# Reshaping a minibinder for a deazaflavin-dependent oxidoreductase

Our target is a nitroreductase family deazaflavin-dependent oxidoreductase from Gammaproteobacteria.

Target sequence: MKRIRLVVEKTKASNGVPPGWLVKLFTRINVMVYRGSRGRLMNTLAGRPICLVEMIGRRSQKTITIPLMYVPDSERVYLVASQGGAPRHPAWYYNLIDNPNVVILAAGTRRAMRAEVIEGSARSKVWRRCVECYPEYEVYRTRTDREIPVFVCRPLMS

Starting binder: MSLNDIIFILIYKYYFVDQGINFDDYEYNIYYEYDYDDIYYFDFDIFYVGLFFAKEEVEKELAKQ

Folding the sequences together gives this model.
Amino acid sequence: MKRIRLVVEKTKASNGVPPGWLVKLFTRINVMVYRGSRGRLMNTLAGRPICLVEMIGRRSQKTITIPLMYVPDSERVYLVASQGGAPRHPAWYYNLIDNPNVVILAAGTRRAMRAEVIEGSARSKVWRRCVECYPEYEVYRTRTDREIPVFVCRPLMS
Amino acid sequence: MSLNDIIFILIYKYYFVDQGINFDDYEYNIYYEYDYDDIYYFDFDIFYVGLFFAKEEVEKELAKQ
Repeated sequence: MKRIRLVVEKTKASNGVPPGWLVKLFTRINVMVYRGSRGRLMNTLAGRPICLVEMIGRRSQKTITIPLMYVPDSERVYLVASQGGAPRHPAWYYNLIDNPNVVILAAGTRRAMRAEVIEGSARSKVWRRCVECYPEYEVYRTRTDREIPVFVCRPLMS
Repeated sequence: MSLNDIIFILIYKYYFVDQGINFDDYEYNIYYEYDYDDIYYFDFDIFYVGLFFAKEEVEKELAKQ
């Protein structure tokens, strides 16, 4: 009775850290500071670049902006929907599937782009490049049976 | 060291050192049920990378002492 409830409560407390309000606060600060500094502040993490992606929220149908780690490749941007190797795709995966035309703020530029999931042998090549930049993606891959989606974002014609 | 690096080091120290919460238990399952709308506004991988980086930096610091 009490022991079972106590174990469940400890597991929940452990799983709820950092708390959701802190995650939201950090994200909002990152977006504001990134934009206010024209991409010069809060633009990296652990030596790797961060971009902002302006997308349409699938459920809200409003423009939302989230910071994402990305892999640049010439005019293209790769986004990896790993969610740490969770069994389900991140919510932003579904946003991009529903509304693939996005705006990406990266490396001091603001570009209209189209995000498309890549598959097959072309995906394998892009995946290897992403892992070279972010070895953590290979760890995340081993945690899940789902194939982690990789978006290739290409510039839209102006 | 970037501003984001410093922020994640501070978050890690507060929760996983000062409060004593075991970070290794979260490495495999940090998908505790959040409000669905919160998921739309952030990428959880940034938090994974940031906290894992912070853990490594703090452990290096302690090993030197």

Nothing here is measured in an assay: every structure and every effect on binding is a model's prediction.

## The first helix and the central loop

Engineered into the starting binder, the replacements Asn4 to Gln, Ile11 to Ser and Tyr15 to Arg are predicted to loosen binding greatly. All three sit in the first helix. Asn4 hydrogen-bonds to the target's backbone at Met42 and Thr44, while Ile11 and Tyr15 together cover the target's Val17, Pro18, Pro19 and Leu22. The variant has no reliable pose, perhaps because polar side chains suit that greasy patch poorly.

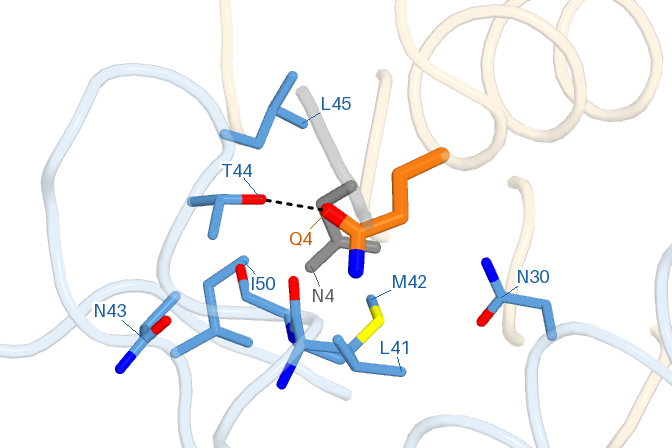
Asn4 to Gln near target Asn30, Met42 and Thr44, with the old side chain gray, the new one orange and target residues blue. Throughout, dashed lines are the polar contacts of just the one model drawn; only those that persist from model to model count as bonds in the text.

If we introduce Glu27 to Pro, Ile39 to Val, Tyr40 to Glu and Leu51 to Phe, what we see is tighter predicted binding. The binder shifts, and Pro27 gives up a salt bridge to target Arg143. In the central loop, positions 39 and 40 leave target Ala91, and Glu40 settles against target Ile64 and Thr65, hydrogen-bonding to the latter's backbone. Phe51 keeps the contact with target Pro18. We cannot credit any one replacement, but this becomes the parent sequence, the best so far, on which we build.

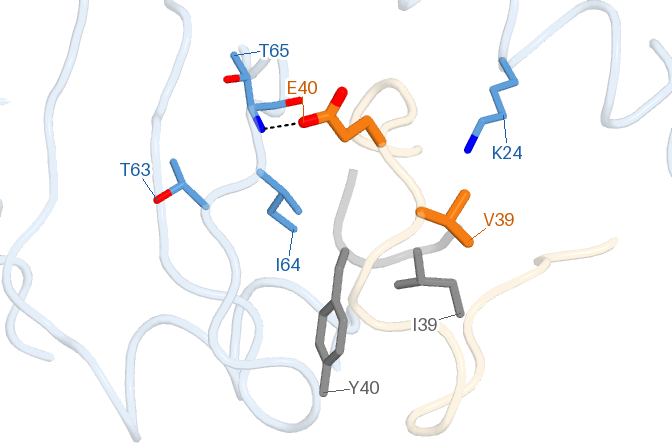
Tyr40 to Glu and Ile39 to Val near target Lys24, Ile64 and Thr65, with the old binder laid onto the new pose.

Relative to the parent sequence, Asp5 to Asn, Ile11 to Val, Asp38 to Leu and Glu40 to Met sharply weaken the predicted association. In the parent, Asp5, Asp38 and Glu40 hydrogen-bond to target Ala46, Ser60 and Thr65, respectively. Leucine and methionine are poor substitutes for such polar groups, and valine offers less surface than isoleucine. With no dependable pose, these remain possible explanations.

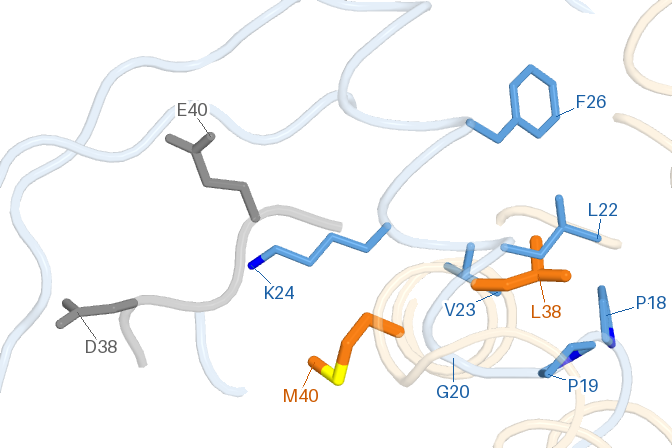
Asp38 to Leu and Glu40 to Met, with the variant laid onto the earlier pose and target Leu22, Val23 and Lys24 drawn.

## The second and third helices and the loop between them

As a result of Ile30 to Phe, Glu33 to Tyr and Phe47 to Leu, predicted affinity increases. Positions 30 and 33, in the second helix, have no lasting target contact in the parent; their new rings just graze target Pro18 and Gln83. Leu47, in the third helix, meets target Val23 as phenylalanine does. Elsewhere, binder Phe16 gains target Pro18. These modest changes do not fully explain the gain. All three replacements join the parent sequence.

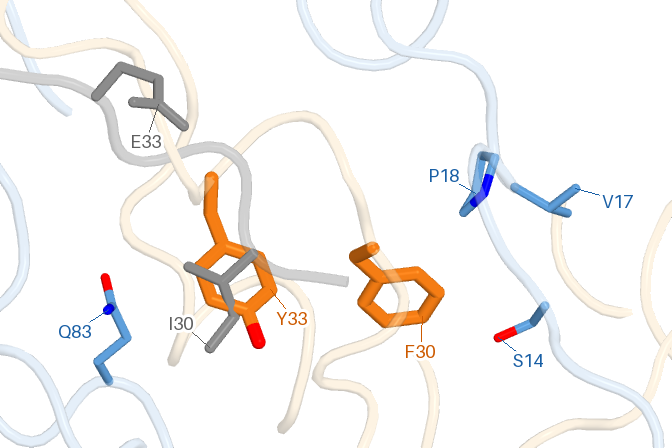
Ile30 to Phe and Glu33 to Tyr near target Pro18 and Gln83, with the old binder laid onto the new pose.

Now the change is Phe42 to Trp with Asp45 to Glu, and the modeled hold on the target is looser. Trp42 keeps the contacts with target Phe26, Thr27, Asn30 and Pro67. Glu45 retains a hydrogen bond to target Ser82 and trades one to Gly84 for a bond to Tyr137 and a salt bridge to Arg48. Locally that looks attractive, but binder Phe8, Ile11 and Phe16 each lose a contact, so the larger side chains may disturb the wider fit.

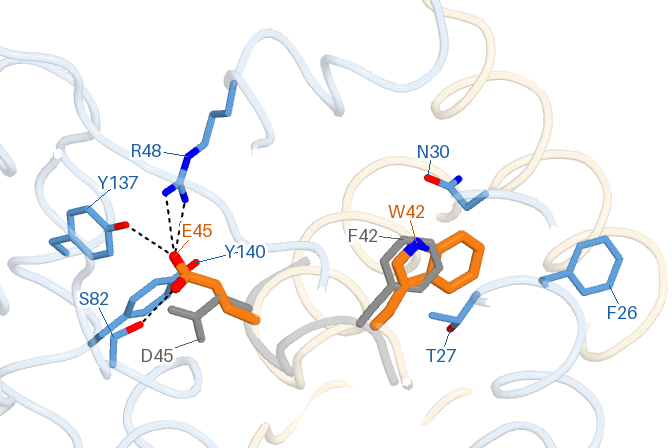
Asp45 to Glu and Phe42 to Trp among target Phe26, Arg48, Ser82 and Tyr137.

What we model next is Asp37 to Glu, Phe42 to Leu and Tyr48 to Phe, which appears to impair binding severely. Glu37 gains a salt bridge to target Arg59, but the smaller Leu42 no longer reaches target Asn30. Phe48, lacking the hydroxyl, loses a hydrogen bond to target Arg143. The pose moves, and binder Asn4 also loses Asn30. One new charge pair apparently does not compensate.

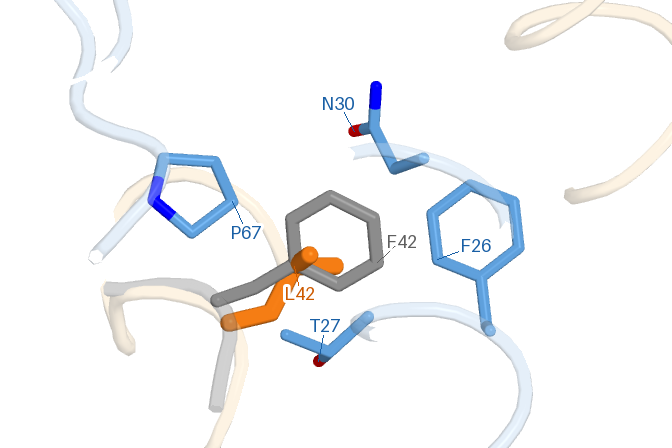
Phe42 to Leu beside target Phe26, Thr27, Asn30 and Pro67.

Engineered into the parent sequence, Asp43 to Asn and Val49 to Ala loosen predicted binding greatly. Asp43, at the end of the central loop, accepts a hydrogen bond from target Trp92. Asn43 stays by target Pro67 and Leu68 but loses that bond. Ala49 only brushes target Leu45 and Met69, against which valine fits snugly. The binder shifts, plausibly because a polar anchor and a nonpolar contact weaken together.

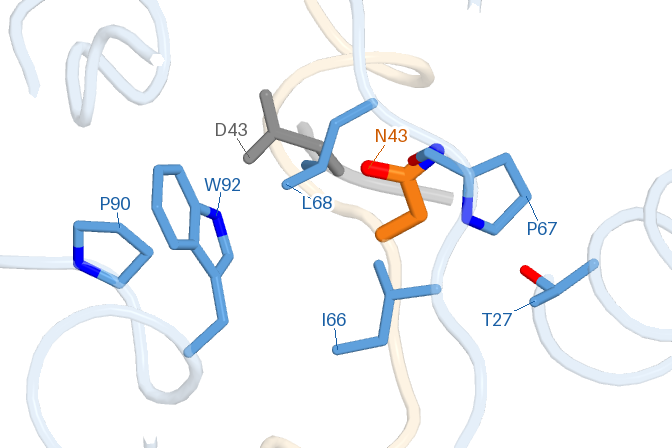
Asp43 to Asn near target Pro67, Leu68 and Trp92.

If we introduce Asp37 to Tyr and Ile46 to Leu, we can expect much looser binding. Position 37 leaves target Arg59 for Lys24. Leu46 keeps target Ile50, Pro67 and Met69 but exchanges Leu68 for Leu45. As the pose shifts, binder Tyr15 and Phe16 both lose target Val17. The cause could be the missing charge, the different branching of leucine, or both.

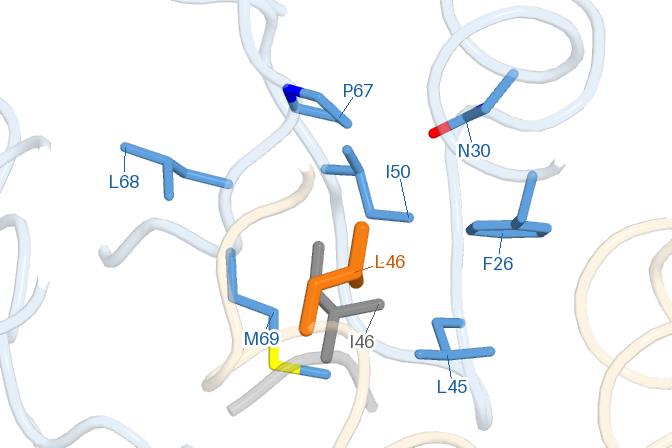
Ile46 to Leu among target Leu45, Ile50, Pro67, Leu68 and Met69.

Relative to the parent sequence, Asp38 to Trp, Asp43 to Met and Lys55 to Phe weaken the modeled association drastically, and no credible pose emerges. Lys55 has no regular target partner to lose. Asp38, however, hydrogen-bonds to the target backbone at Arg58 and Ser60, and Asp43 to target Trp92. Bulky, largely nonpolar side chains probably cannot stand in for these short carboxylates.

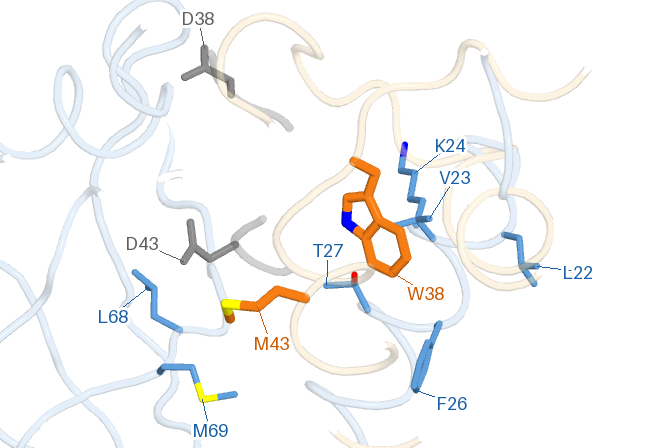
Asp43 to Met and Asp38 to Trp, with the variant laid onto the earlier pose and target Val23, Thr27 and Leu68 drawn.

## Around the target's Val17 and Pro18, and across the interface

As a result of Ile21 to Gly and Phe23 to Tyr, computed affinity increases. Both lie in the loop after the first helix. Gly21 gives up isoleucine's contact with target Val17, and position 23 has no steady target contact with either ring. Binder Tyr26, though, now rests on Val17 and hydrogen-bonds to the backbone of target Pro18. A more flexible loop may let it settle there. This design becomes the parent sequence.

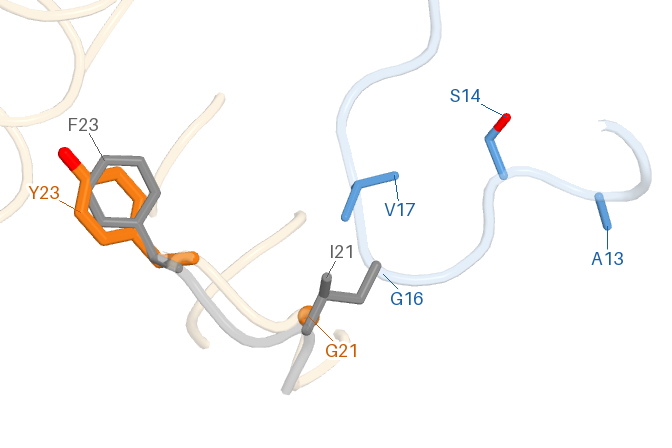
Ile21 to Gly and Phe23 to Tyr near target Gly16 and Val17.

Change: Tyr15 to Leu and Asp38 to Glu. Predicted effect on the binder's hold: far looser. Tyr15 spans target Gly16 through Pro19 as well as Leu22, whereas leucine reaches only the two prolines. Glu38 keeps its hydrogen bonds to target Arg58 and Ser60 and adds one to the Arg59 backbone. Since binder Tyr26 also loses Val17 and its bond to Pro18, poorer coverage of this patch is the likelier explanation.

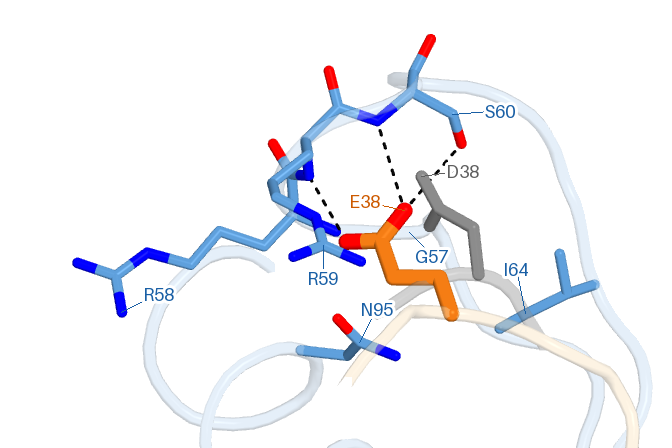
Asp38 to Glu beside target Arg58, Arg59 and Ser60.

What is modeled here is Tyr15 to Phe with Ile46 to Thr, and it appears to impair binding. Phe15 preserves all of tyrosine's contacts. Thr46 hydrogen-bonds to the backbone of target Met69 but gives up isoleucine's packing against target Leu45, Ile50, Pro67, Leu68 and Met69. That points toward position 46, where a hydrogen bond seems poor payment for a filled hydrophobic pocket.

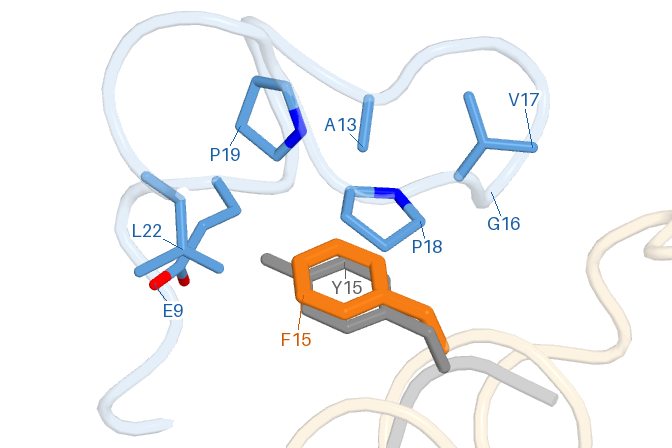
Tyr15 to Phe over target Val17, Pro18, Pro19 and Leu22.

Engineered into the parent sequence, Phe8 to Arg, Tyr34 to Phe, Phe44 to Leu and Phe53 to His are predicted to loosen binding greatly. Arg8 still meets target Phe26 and Leu45, but brings a charge to a nonpolar surface. Phe34 gains target Val23, Leu44 loses target Gly84, and His53 stays on target Ala46. The pose shifts and binder Ile11 loses target Leu22 and Phe26, suggesting an unseated first helix.

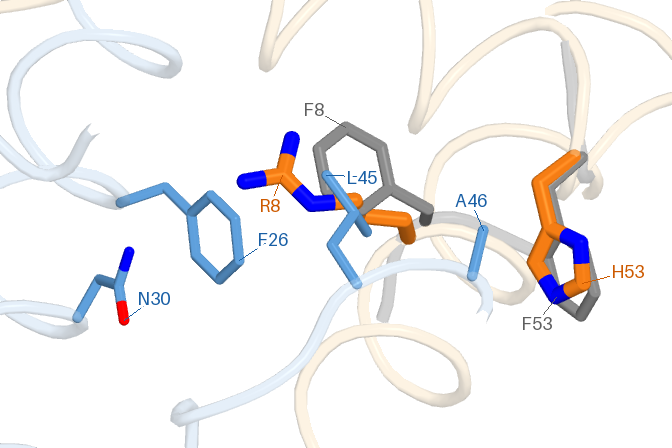
Phe8 to Arg and Phe53 to His near target Phe26, Leu45 and Ala46.

If we introduce Asp37 to Arg and Phe51 to His, predicted binding is much looser, with no trustworthy pose. Phe51 is by now only in glancing contact with target Pro18, but Asp37 forms salt bridges with target Arg58 and Arg59. Reversing that charge would plausibly turn attraction into repulsion.

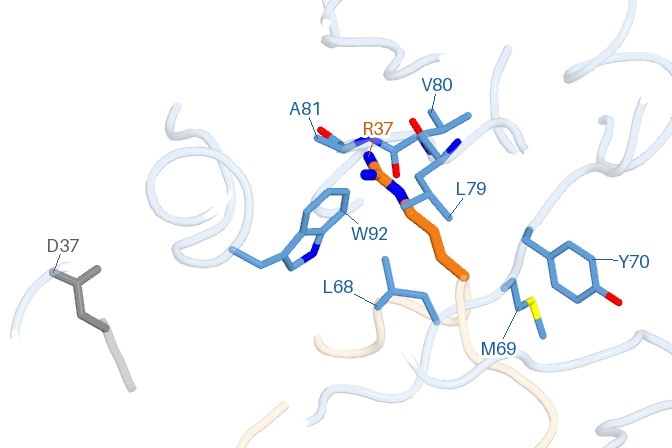
Asp37 to Arg, with the variant laid onto the earlier pose and target Leu68, Met69 and Trp92 drawn.

Relative to the parent sequence, Ile11 to Leu, Tyr26 to Val and Phe42 to Trp strongly weaken the predicted association. Leu11 loses target Pro18, and Val26 loses both the packing on target Val17 and Pro18 and the backbone hydrogen bond. Trp42 gains a hydrogen bond to target Asn30 but no longer packs against Thr27. Again, uncovering the Pro18 patch may be what costs most.

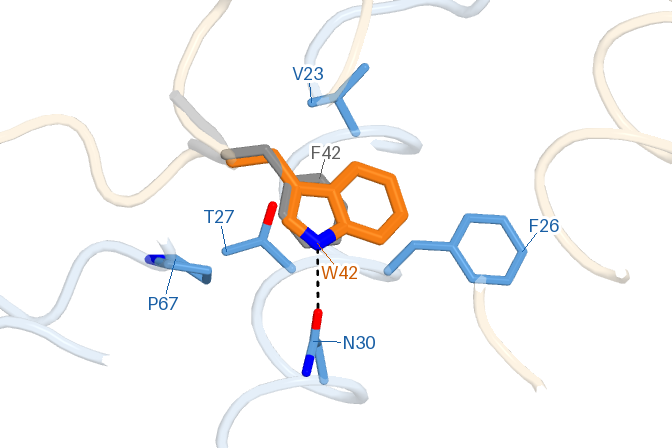
Phe42 to Trp among target Phe26, Thr27, Asn30 and Pro67.

As a result of Asn4 to Glu, Tyr36 to Arg and Asp43 to Trp, predicted affinity falls steeply, and the binder cannot be placed with confidence. Tyr36 merely skims target Ala91. Asn4, however, hydrogen-bonds to target Asn30, Met42 and Thr44, and glutamate cannot donate bonds as an amide does. Tryptophan at 43 removes the carboxylate facing target Trp92. Either could be responsible.

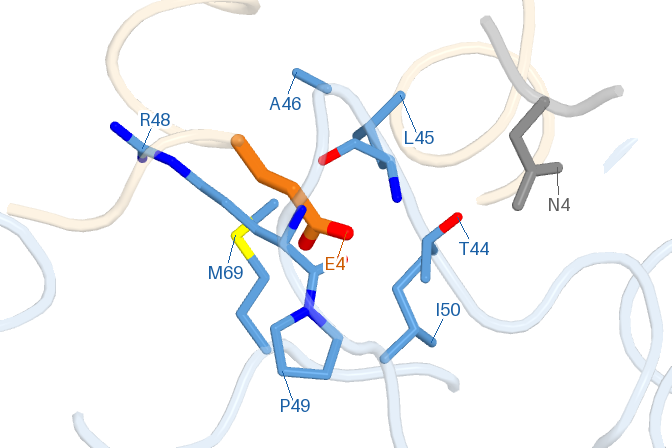
Asn4 to Glu, with the variant laid onto the earlier pose and target Thr44, Leu45 and Ala46 drawn.

Change: Ile7 to Val, Tyr15 to Trp, Asn22 to Gly and Glu40 to Ala. Modeled effect on the hold: far looser, with no convincing pose. Binder Asn22 has only marginal contacts. Valine may fall short of target Phe26, tryptophan may crowd the Pro18 patch, and alanine has little to offer target Ile64 and Thr65, but we cannot separate these effects.

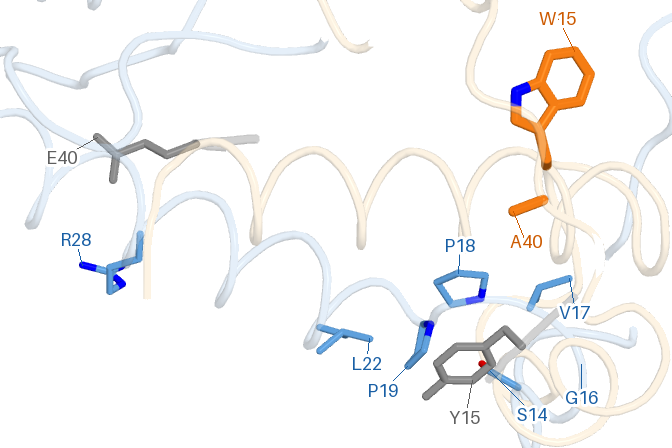
Tyr15 to Trp and Glu40 to Ala, with the variant laid onto the earlier pose and target Val17, Pro18 and Leu22 drawn.

## What this target wants

The best design overall is the one that adds Gly21 and Tyr23, while keeping Pro27, Phe30, Tyr33, Val39, Glu40, Leu47 and Phe51. It is predicted to bind far better than the starting binder, with a confidently modeled interface.

Final binder: MSLNDIIFILIYKYYFVDQGGNYDDYPYNFYYYYDYDDVEYFDFDILYVGFFFAKEEVEKELAKQ

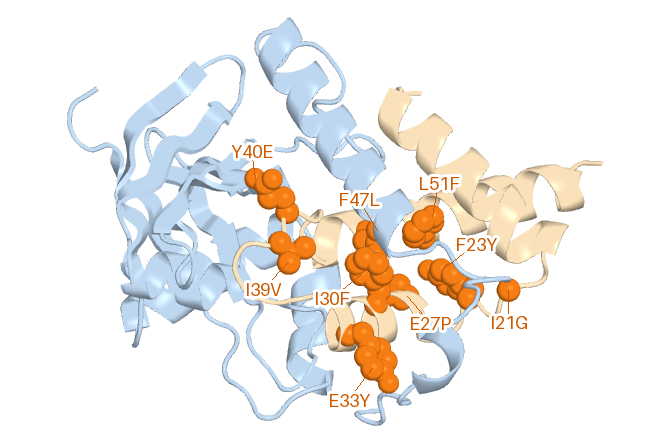
The whole final complex, with the target pale blue, the binder pale orange and side chains that differ from the start as orange spheres.

Because replacements always come in groups, each preference is an inference. The predictions favor broad nonpolar coverage of target Val17, Pro18, Leu22 and Phe26, supplied by binder Ile7, Phe8, Ile11, Phe16 and the rings of Tyr15 and Tyr26. They favor phenylalanine at 42 against target Phe26 and Pro67, isoleucine at 46 in the pocket around target Ile50 and Met69, and valine at 49 against target Leu45.

For the polar contacts, they favor an amide at binder position 4 and an acidic central region: Asp37 facing target Arg58 and Arg59, Asp38 at Ser60, Glu40 at the Thr65 backbone, Asp43 at Trp92 and Asp45 at Ser82.

The predictions argue against removing or reversing those charges, putting polar groups on the hydrophobic patches, or assuming that a similar side chain will fit equally well. They favor changes at positions with light or replaceable contacts, such as 21, 23, 30 and 33, over a new hydrogen bond or salt bridge gained at the expense of existing packing.